Scientist: The surface our nanobody covers is a patch of helices and loops on an RNA polymerase sigma factor 70 region 4 type 2 domain-containing protein from a Planctomycetaceae bacterium.

The target is: MEEIDDQTRWLDEQAPGLILFARQWVSCHADAEDVFHTAFVRFWRQRHRVRDPIPFLYRCVRSVAANWHRERVRREKRERAVNPQPLFATDQDRLAKAETDEAIEGALLRLSAEQREVVVMRIWGELTFSQIGEVLSVSPSTADTRYRSGLKHLHLELDEKVNT

The starting binder is: QVQLQESGGGLVQAGDSLRLSCAASGRSSRLLSMGWFRQAPGKEREFVAASGYKTYYADSVKGRFTISRNNAKNTVYLQMNSLKPEDTAVYYCVAASLYVPAQDLSAEGFPYWGQGTQVTVSS

Structure prediction before any mutation:
Amino acid sequence: MEEIDDQTRWLDEQAPGLILFARQWVSCHADAEDVFHTAFVRFWRQRHRVRDPIPFLYRCVRSVAANWHRERVRREKRERAVNPQPLFATDQDRLAKAETDEAIEGALLRLSAEQREVVVMRIWGELTFSQIGEVLSVSPSTADTRYRSGLKHLHLELDEKVNT
Amino acid sequence: QVQLQESGGGLVQAGDSLRLSCAASGRSSRLLSMGWFRQAPGKEREFVAASGYKTYYADSVKGRFTISRNNAKNTVYLQMNSLKPEDTAVYYCVAASLYVPAQDLSAEGFPYWGQGTQVTVSS
């Protein structure tokens, strides 16, 4: 019982990074939460069979999000497109993270998909490069290189906005 | 460049409290991570606390020190309670333009450093 409560608490701590990671494929926060909860059920059923639960959970989210994205694309071809939400835009998220602004969101969206995935997992997910490599099926060195390249682009964009 | 100016250091007795402040000024307007390192005589610089996406503390200060920020003023604070002689060090304000995750809480993760302020805790 206490172990289940500790695991639930651990998951609550991980959820914001996982939801942001899911946002790579989905257009609103509510859909990202649905992806996360679907992936969590898959993770929970197999959690005792994996050596490292963190990259397994990220892989589950990635898999569920990719399928959700394919289903949404088919539906939108038959329906009007829904207006996408900003990456960090929930009323609670904006208030709790007033330090996060449109500049960082825009810069993230201008990264390549490969760079953005690694940056999100490293900064918000706090994964090691070994764990990121496990999620993406690339070497830790490749994950590191993508991270450093993405970070450089973000830094340049943020500095350009403040230069006088 | 970013300029960091610490204040609030001094000499106190064991068990006392101190509050350090660090104000950032200069050309970069976005300091998503700010924090504190310290260096005791004859020792390496060590991480104390950082405020960014999450708040982080070194194990040696958890429960005694509290970091907080005023983002409108680009100012970070370190409330240091229950001070011990082991806390005697030069305290450096540090900053980075992007969030610094837990794995990168080293001196290399923070490009901007202040000049330091002395905190001395006597027995």
């Amino acid at each position: 019982m206490e172990e289940i409560d500790d695991q639930t608490r651990w998951l609550d701590e991980q959820a914001p990074g996982l939801i942001l990671f899911a946002r790579q494929w989905v257009s609103c926060h509510a859909d990202a939460e649905d992806v996360f909860h679907t992936a969590f059920v898959r993770f929970w059923r197999q959690r005792h069979r994996v050596r490292d639960p963190i990259p397994f959970l990220y892989r589950c989210v990635r898999s569920v999000a990719a399928n959700w994205h394919r289903e949404r694309v088919r539906r939108e071809k038959r329906e009007r497109a829904v207006n996408p939400q900003p990456l960090f835009a929930t009323d609670q998220d904006r208030l709790a993270k007033a330090e996060t602004d449109e500049a960082i969101e825009g810069a993230l969206l201008r990264l390549s998909a490969e760079q953005r995935e690694v940056v999100v997992m490293r900064i918000w997910g706090e994964l090691t490069f070994s764990q990121i490599g496990e999620v993406l099926s690339v070497s830790p060195s490749t994950a590191d290189t993508r991270y450093r390249s993405g970070l450089k682009h973000l830094h340049l964009e943020l500095d350009e906005k403040v230069n006088t | 460049q970013v300029q960091l100016q610490e204040s609030g250091g001094g000499l106190v007795q064991a068990g006392d409290s101190l509050r350090l402040s660090c104000a950032a000024s200069g050309r970069s307007s976005r300091l998503l991570s700010m924090g504190w390192f310290r260096q005791a005589p004859g020792k390496e610089r060590e991480f104390v606390a950082a405020s960014g996406y999450k708040t982080y503390y070194a194990d040696s200060v958890k429960g005694r020190f509290t970091i907080s920020r005023n983002n409108a003023k680009n100012t970070v604070y370190l409330q240091m309670n229950s001070l011990k002689p082991e806390d005697t060090a030069v305290y450096y304000c540090v900053a980075a333009s992007l969030y610094v995750p837990a794995q990168d809480l080293s001196a290399e993760g923070f490009p901007y450093w202040g000049q330091g302020t002395q905190v001395t805790v006597s027995s």

Colleague: All structures and outcomes here come from computation, with nothing measured experimentally. Numbering is sequential along each chain and follows no antibody scheme. Each trial modifies the best binder so far, the reference, and is compared with it.

Scientist: The first trial changes leucine 32 to lysine and tyrosine 99 to proline. Leu32 has no lasting contact, while Tyr99 rests on target Ile123 and Trp124. What happens?

Colleague: It scores above the start and becomes the reference. The pose shifts, Pro99 keeps both partners, and Lys32 lies against target Thr100 and Ile104 while forming a salt bridge with Asp101. That added anchor may help, though the substitutions cannot be separated.

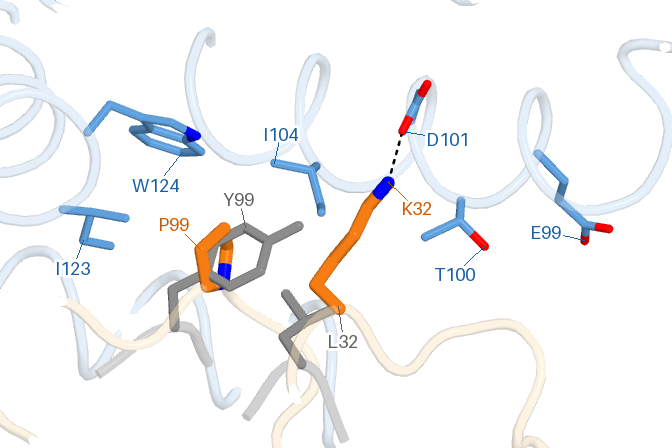
Leucine 32 to lysine and tyrosine 99 to proline, old side chains gray and new orange, with target residues including Asp101 and Trp124 in blue. Here and below, any dashes link polar atoms that lie close in one sampled model; the discussion ignores those that don't recur across predictions.

Scientist: What about lysine 54 to arginine and proline 99 to tyrosine? Lys54 pairs with target Glu126, and Pro99 contacts Ile123 and Trp124.

Colleague: That scores below the reference. Arg54 keeps the salt bridge and adds hydrogen bonds to the target backbone at Glu13 and Trp124, but Tyr99 contacts only Trp124. Proline's compact ring may fit better.

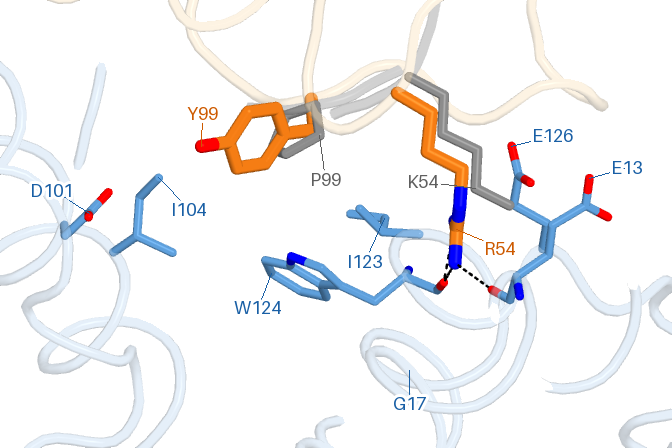
Lysine 54 to arginine and proline 99 to tyrosine, with target Ile123, Trp124 and Glu126.

Scientist: And glutamine 103 to glutamate with glutamate 108 to valine? Gln103 touches target Arg122 and hydrogen-bonds to Glu126's backbone; Glu108 has no regular partner.

Colleague: The pair scores far below. Glu103 retains only Arg122, Val108 grazes target His155, and binder Ala102 loses its bond to Glu126. Glutamate lacks glutamine's hydrogen-bond donor and probably repels Glu126.

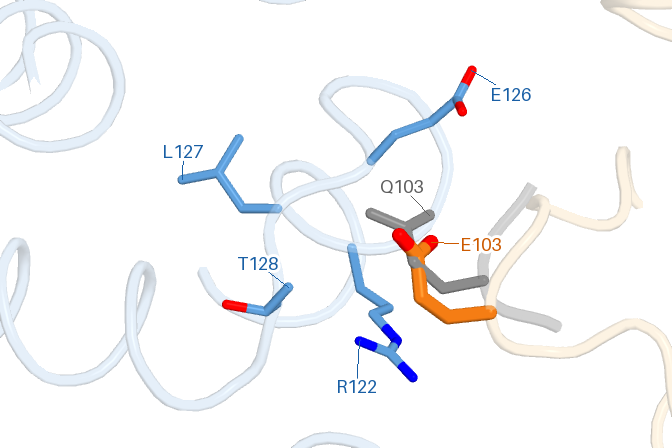
Glutamine 103 to glutamate, with target Arg122 and Glu126.

Scientist: Next come tyrosine 53 to asparagine and leucine 98 to phenylalanine. Tyr53 leans on target Trp124, and Leu98 sits among target Ile104, Leu154 and Leu158.

Colleague: This also scores far below. Asn53 only brushes Ile123 and Trp124, and Phe98 moves to target Ile123 and Leu151. Either losing the tyrosine ring or disturbing leucine's hydrophobic fit could be responsible.

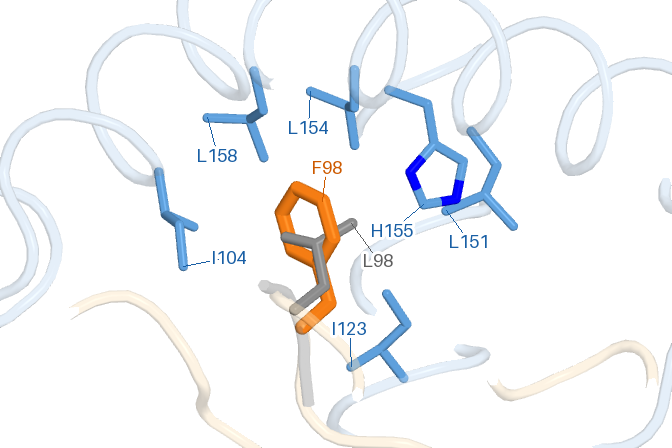
Leucine 98 to phenylalanine, with target Ile104, Ile123 and Leu151.

Scientist: How about lysine 32 to leucine, tyrosine 56 to isoleucine and serine 97 to asparagine? The originals bond to target Asp101, Glu126 and Asp159, respectively.

Colleague: Together they score far below. Leu32 touches only target Ile104, Ile56 disengages, and Asn97 meets Leu158. The shifted pose also breaks binder Asp104's salt bridge with target Arg122. The combined loss of polar links likely matters.

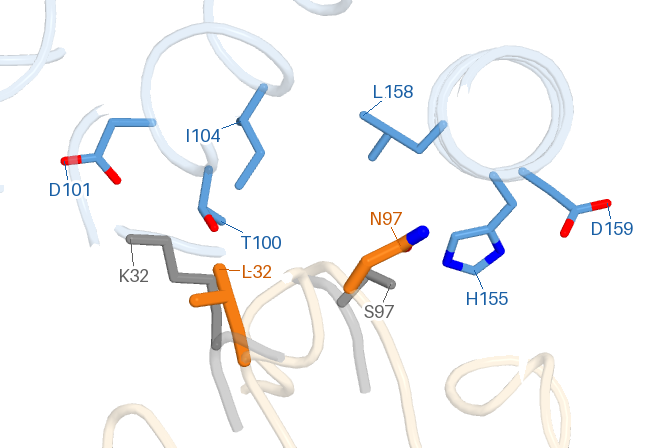
Lysine 32 to leucine and serine 97 to asparagine, with target Asp101 and Asp159.

Scientist: Take tyrosine 56 to glutamate with leucine 98 to phenylalanine. Tyr56 hydrogen-bonds to target Glu126, and Leu98 occupies the hydrophobic patch around Leu154.

Colleague: The design scores far below, with no reliable placement from which to read contacts. Charge repulsion at Glu126 and an ill-fitting ring are both plausible.

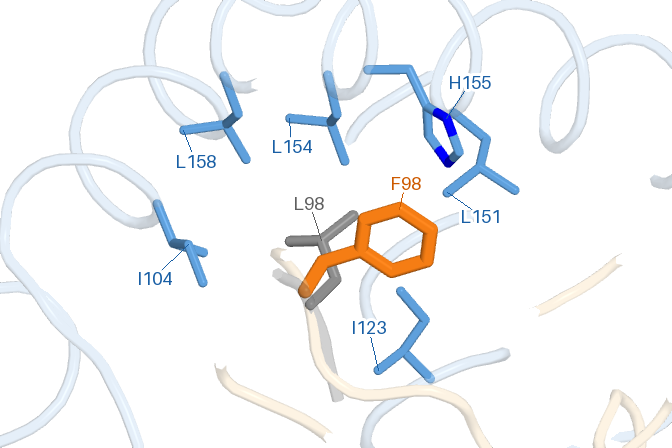
Leucine 98 to phenylalanine, with target Leu154 and Leu158.

Scientist: What of serine 29 to aspartate, serine 97 to aspartate and proline 101 to arginine? Ser29's backbone bonds to target Thr100, Ser97 bonds to Asp159, and Pro101 lies against Arg122 and Ile123.

Colleague: They score far below the reference. Arg101 gains a salt bridge with target Glu99, but Asp29 disengages and Asp97 trades Asp159 for Leu158. The pose shifts, costing binder Tyr56 its hydrogen bond. An acid near Asp159, or losing proline's rigidity, may outweigh the gain.

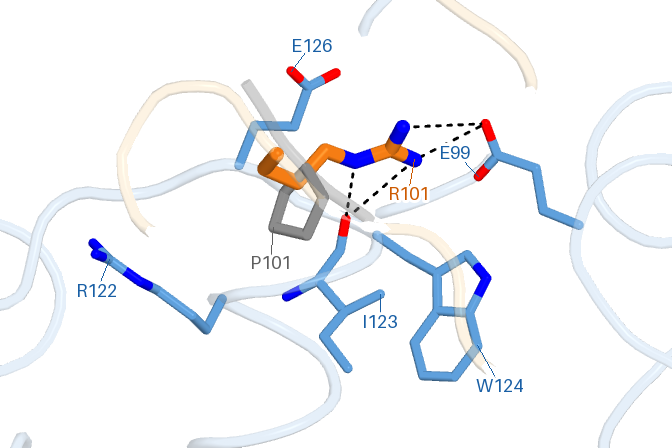
Proline 101 to arginine, with target Glu99, Arg122 and Ile123.

Scientist: And leucine 98 to phenylalanine with glutamine 103 to serine? Leu98 covers the target's hydrophobic patch, and Gln103 its Arg122 and Glu126.

Colleague: That scores far below, and the pose is uncertain. Serine may be too short to replace glutamine. Every Phe98 design fares badly, suggesting a poor fit, though each carries another substitution.

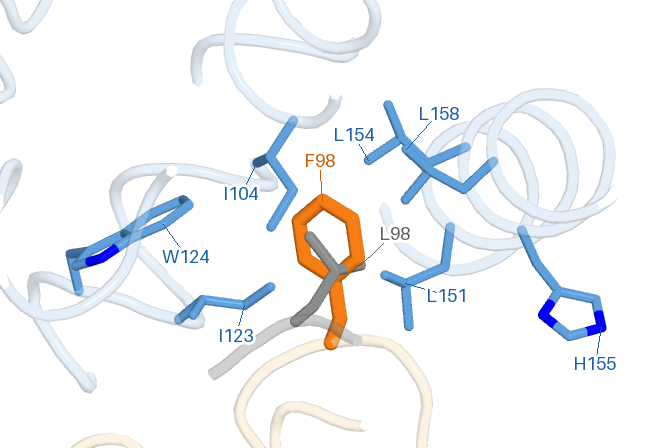
Leucine 98 to phenylalanine, with target Ile104 and Leu154.

Scientist: Consider tyrosine 56 to threonine, leucine 98 to proline and aspartate 104 to glutamate. Tyr56 holds target Glu126, Leu98 the hydrophobic patch, and Asp104 both Arg122 and Tyr147.

Colleague: Again it scores far below, without a dependable pose. Threonine may fall short of Glu126, and proline may distort the binder's CDR3 loop.

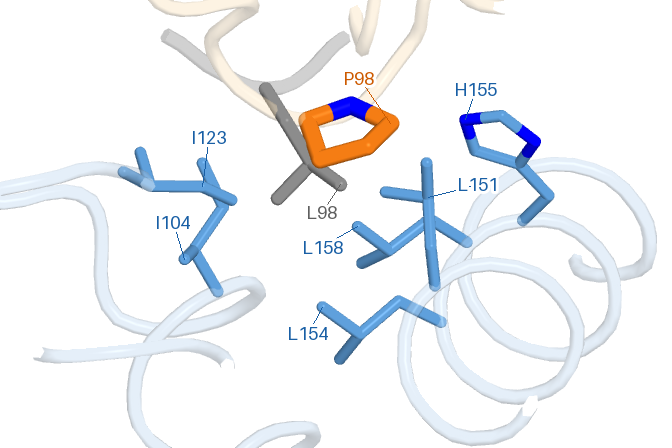
Leucine 98 to proline, with target Leu154 and Leu158.

Scientist: What about leucine 98 to glutamine, proline 101 to glycine and aspartate 104 to glutamate? Leu98 meets that same patch, while Pro101 and Asp104 share target Arg122.

Colleague: This scores below the reference and adopts a different pose. Gln98 hydrogen-bonds to target Asp159 and His155's backbone, while Gly101 and Glu104 lose their hold. A more polar, flexible loop probably settles elsewhere.

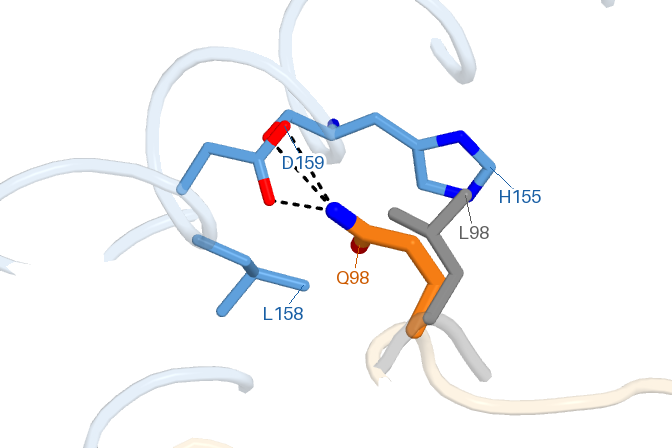
Leucine 98 to glutamine, the old binder overlaid on the new pose, with target His155 and Asp159.

Scientist: Now serine 29 to alanine and arginine 30 to lysine? Ser29's backbone bonds to target Thr100, and Arg30 skims Thr100, Ala103 and Leu158.

Colleague: It scores about level, so the reference stays. Neither new residue keeps a contact, suggesting that those interactions contribute little.

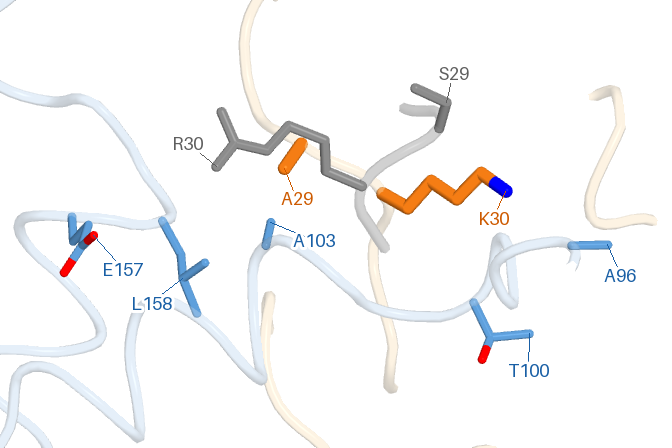
Serine 29 to alanine and arginine 30 to lysine, with target Thr100 and Ala103.

Scientist: And serine 33 to alanine with alanine 102 to lysine? Ser33 has no stable partner, and Ala102's backbone bonds to target Glu126.

Colleague: These too score about level and are not kept. Ala33 stays unengaged, and Lys102 preserves the bond, presumably because it needs only the backbone.

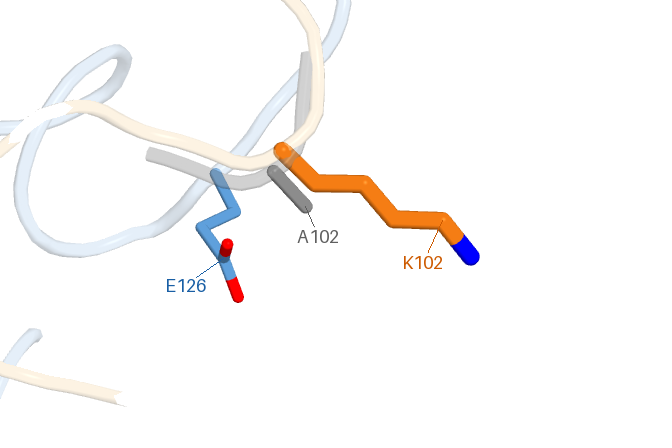
Alanine 102 to lysine, with target Glu126.

Scientist: Then leucine 31 to phenylalanine and alanine 102 to histidine? Leu31 lacks a persistent contact, and Ala102 has that bond to target Glu126.

Colleague: The pair scores above the reference, and both carry forward. Phe31 stays unengaged and His102 keeps the bond, so their contacts do not explain the gain. The pose shifts, and binder Tyr112 bonds to target Glu160's backbone.

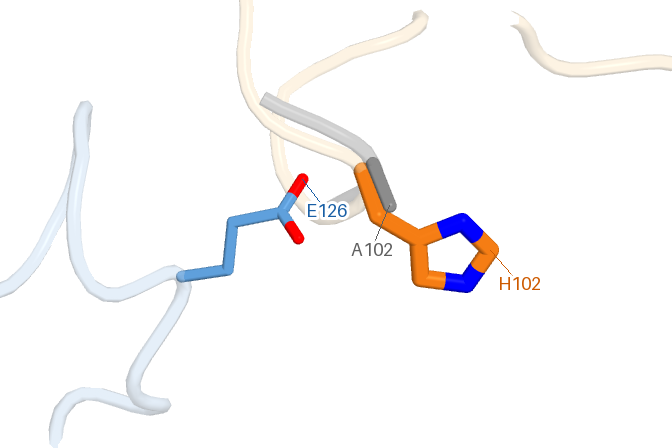
Alanine 102 to histidine, with target Glu126.

Scientist: How do serine 97 to histidine, proline 99 to methionine and histidine 102 to leucine fare? Ser97 bonds to target Asp159, Pro99 touches Ile123 and Trp124, and His102 bonds to Glu126.

Colleague: They score far below. His97 rests on target Leu158, Met99 exchanges Trp124 for target Glu99, and Leu102 hardly reaches Glu126. Lost hydrogen bonds and a looser loop may both contribute.

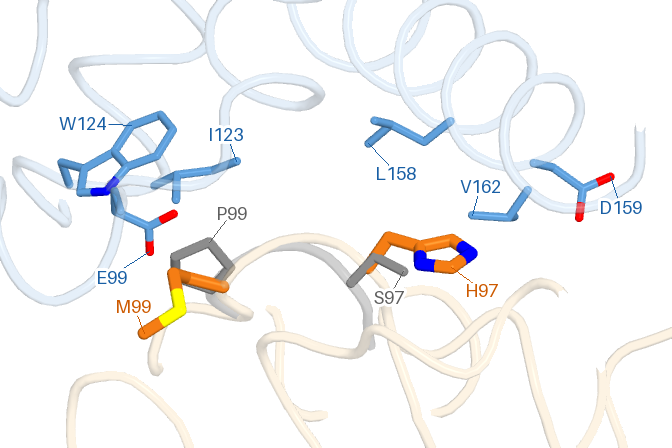
Serine 97 to histidine and proline 99 to methionine, with target Trp124 and Asp159.

Scientist: What about arginine 27 to methionine and aspartate 104 to tyrosine? Arg27 grazes target Leu158, while Asp104 pairs with Arg122 and hydrogen-bonds to Tyr147.

Colleague: The result scores far below, with no trustworthy pose. Removing the charge opposite Arg122 seems the likelier cause.

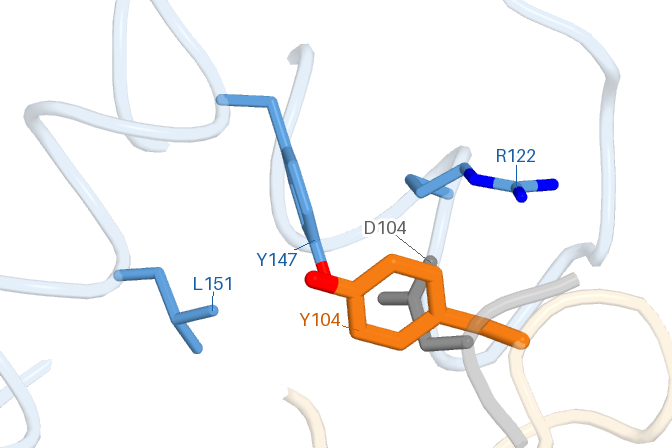
Aspartate 104 to tyrosine, with target Arg122 and Tyr147.

Scientist: And glycine 52 to arginine, serine 97 to valine and aspartate 104 to glutamate? Gly52 has no regular partner, Ser97 bonds to target Asp159, and Asp104 holds Arg122 and Tyr147.

Colleague: This scores above the reference and replaces it. In a shifted pose, Arg52 forms a salt bridge with target Glu99 and bonds to Ile123's backbone. Val97 lies against target Leu158, and Glu104 keeps the Arg122 bridge. Arginine's reach and valine's hydrophobic fit may help, but neither is isolated.

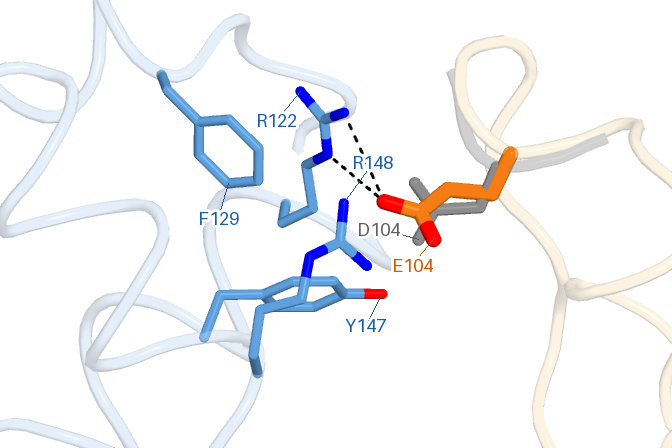
Aspartate 104 to glutamate, with target Arg122 and Tyr147.

Scientist: Which design is best overall?

Colleague: That one, scoring far above the start with a confidently predicted interface. It carries Phe31, Lys32, Arg52, Val97, Pro99, His102 and Glu104.

Its sequence is: QVQLQESGGGLVQAGDSLRLSCAASGRSSRFKSMGWFRQAPGKEREFVAASRYKTYYADSVKGRFTISRNNAKNTVYLQMNSLKPEDTAVYYCVAAVLPVPHQELSAEGFPYWGQGTQVTVSS

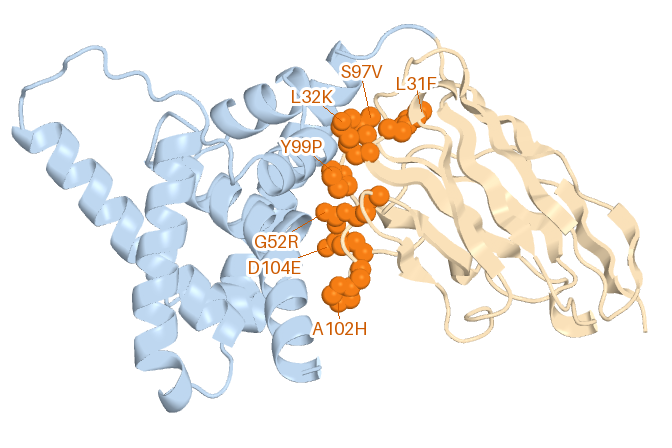
The final complex, target pale blue and binder pale orange, with side chains that differ from the start as orange spheres.

Scientist: So what does this target want from a binder?

Colleague: The predictions favor a hydrophobic center ringed by polar partners. Binder Leu98 covers target Ile104, Leu154 and Leu158, with Val97 alongside, while compact prolines at 99 and 101 cover target Arg122 through Trp124. Positive side chains at binder 32, 52 and 54 meet target Asp101, Glu99 and Glu126, and an acid at binder 104 meets Arg122. Target Glu126 also takes hydrogen bonds from binder Tyr56, His102 and Gln103.

Since substitutions always come in groups, the cautions are inferences: the predictions argue against replacing binder Leu98, Tyr56 or the prolines, putting acids at 97 or 103, or removing the charge at 104.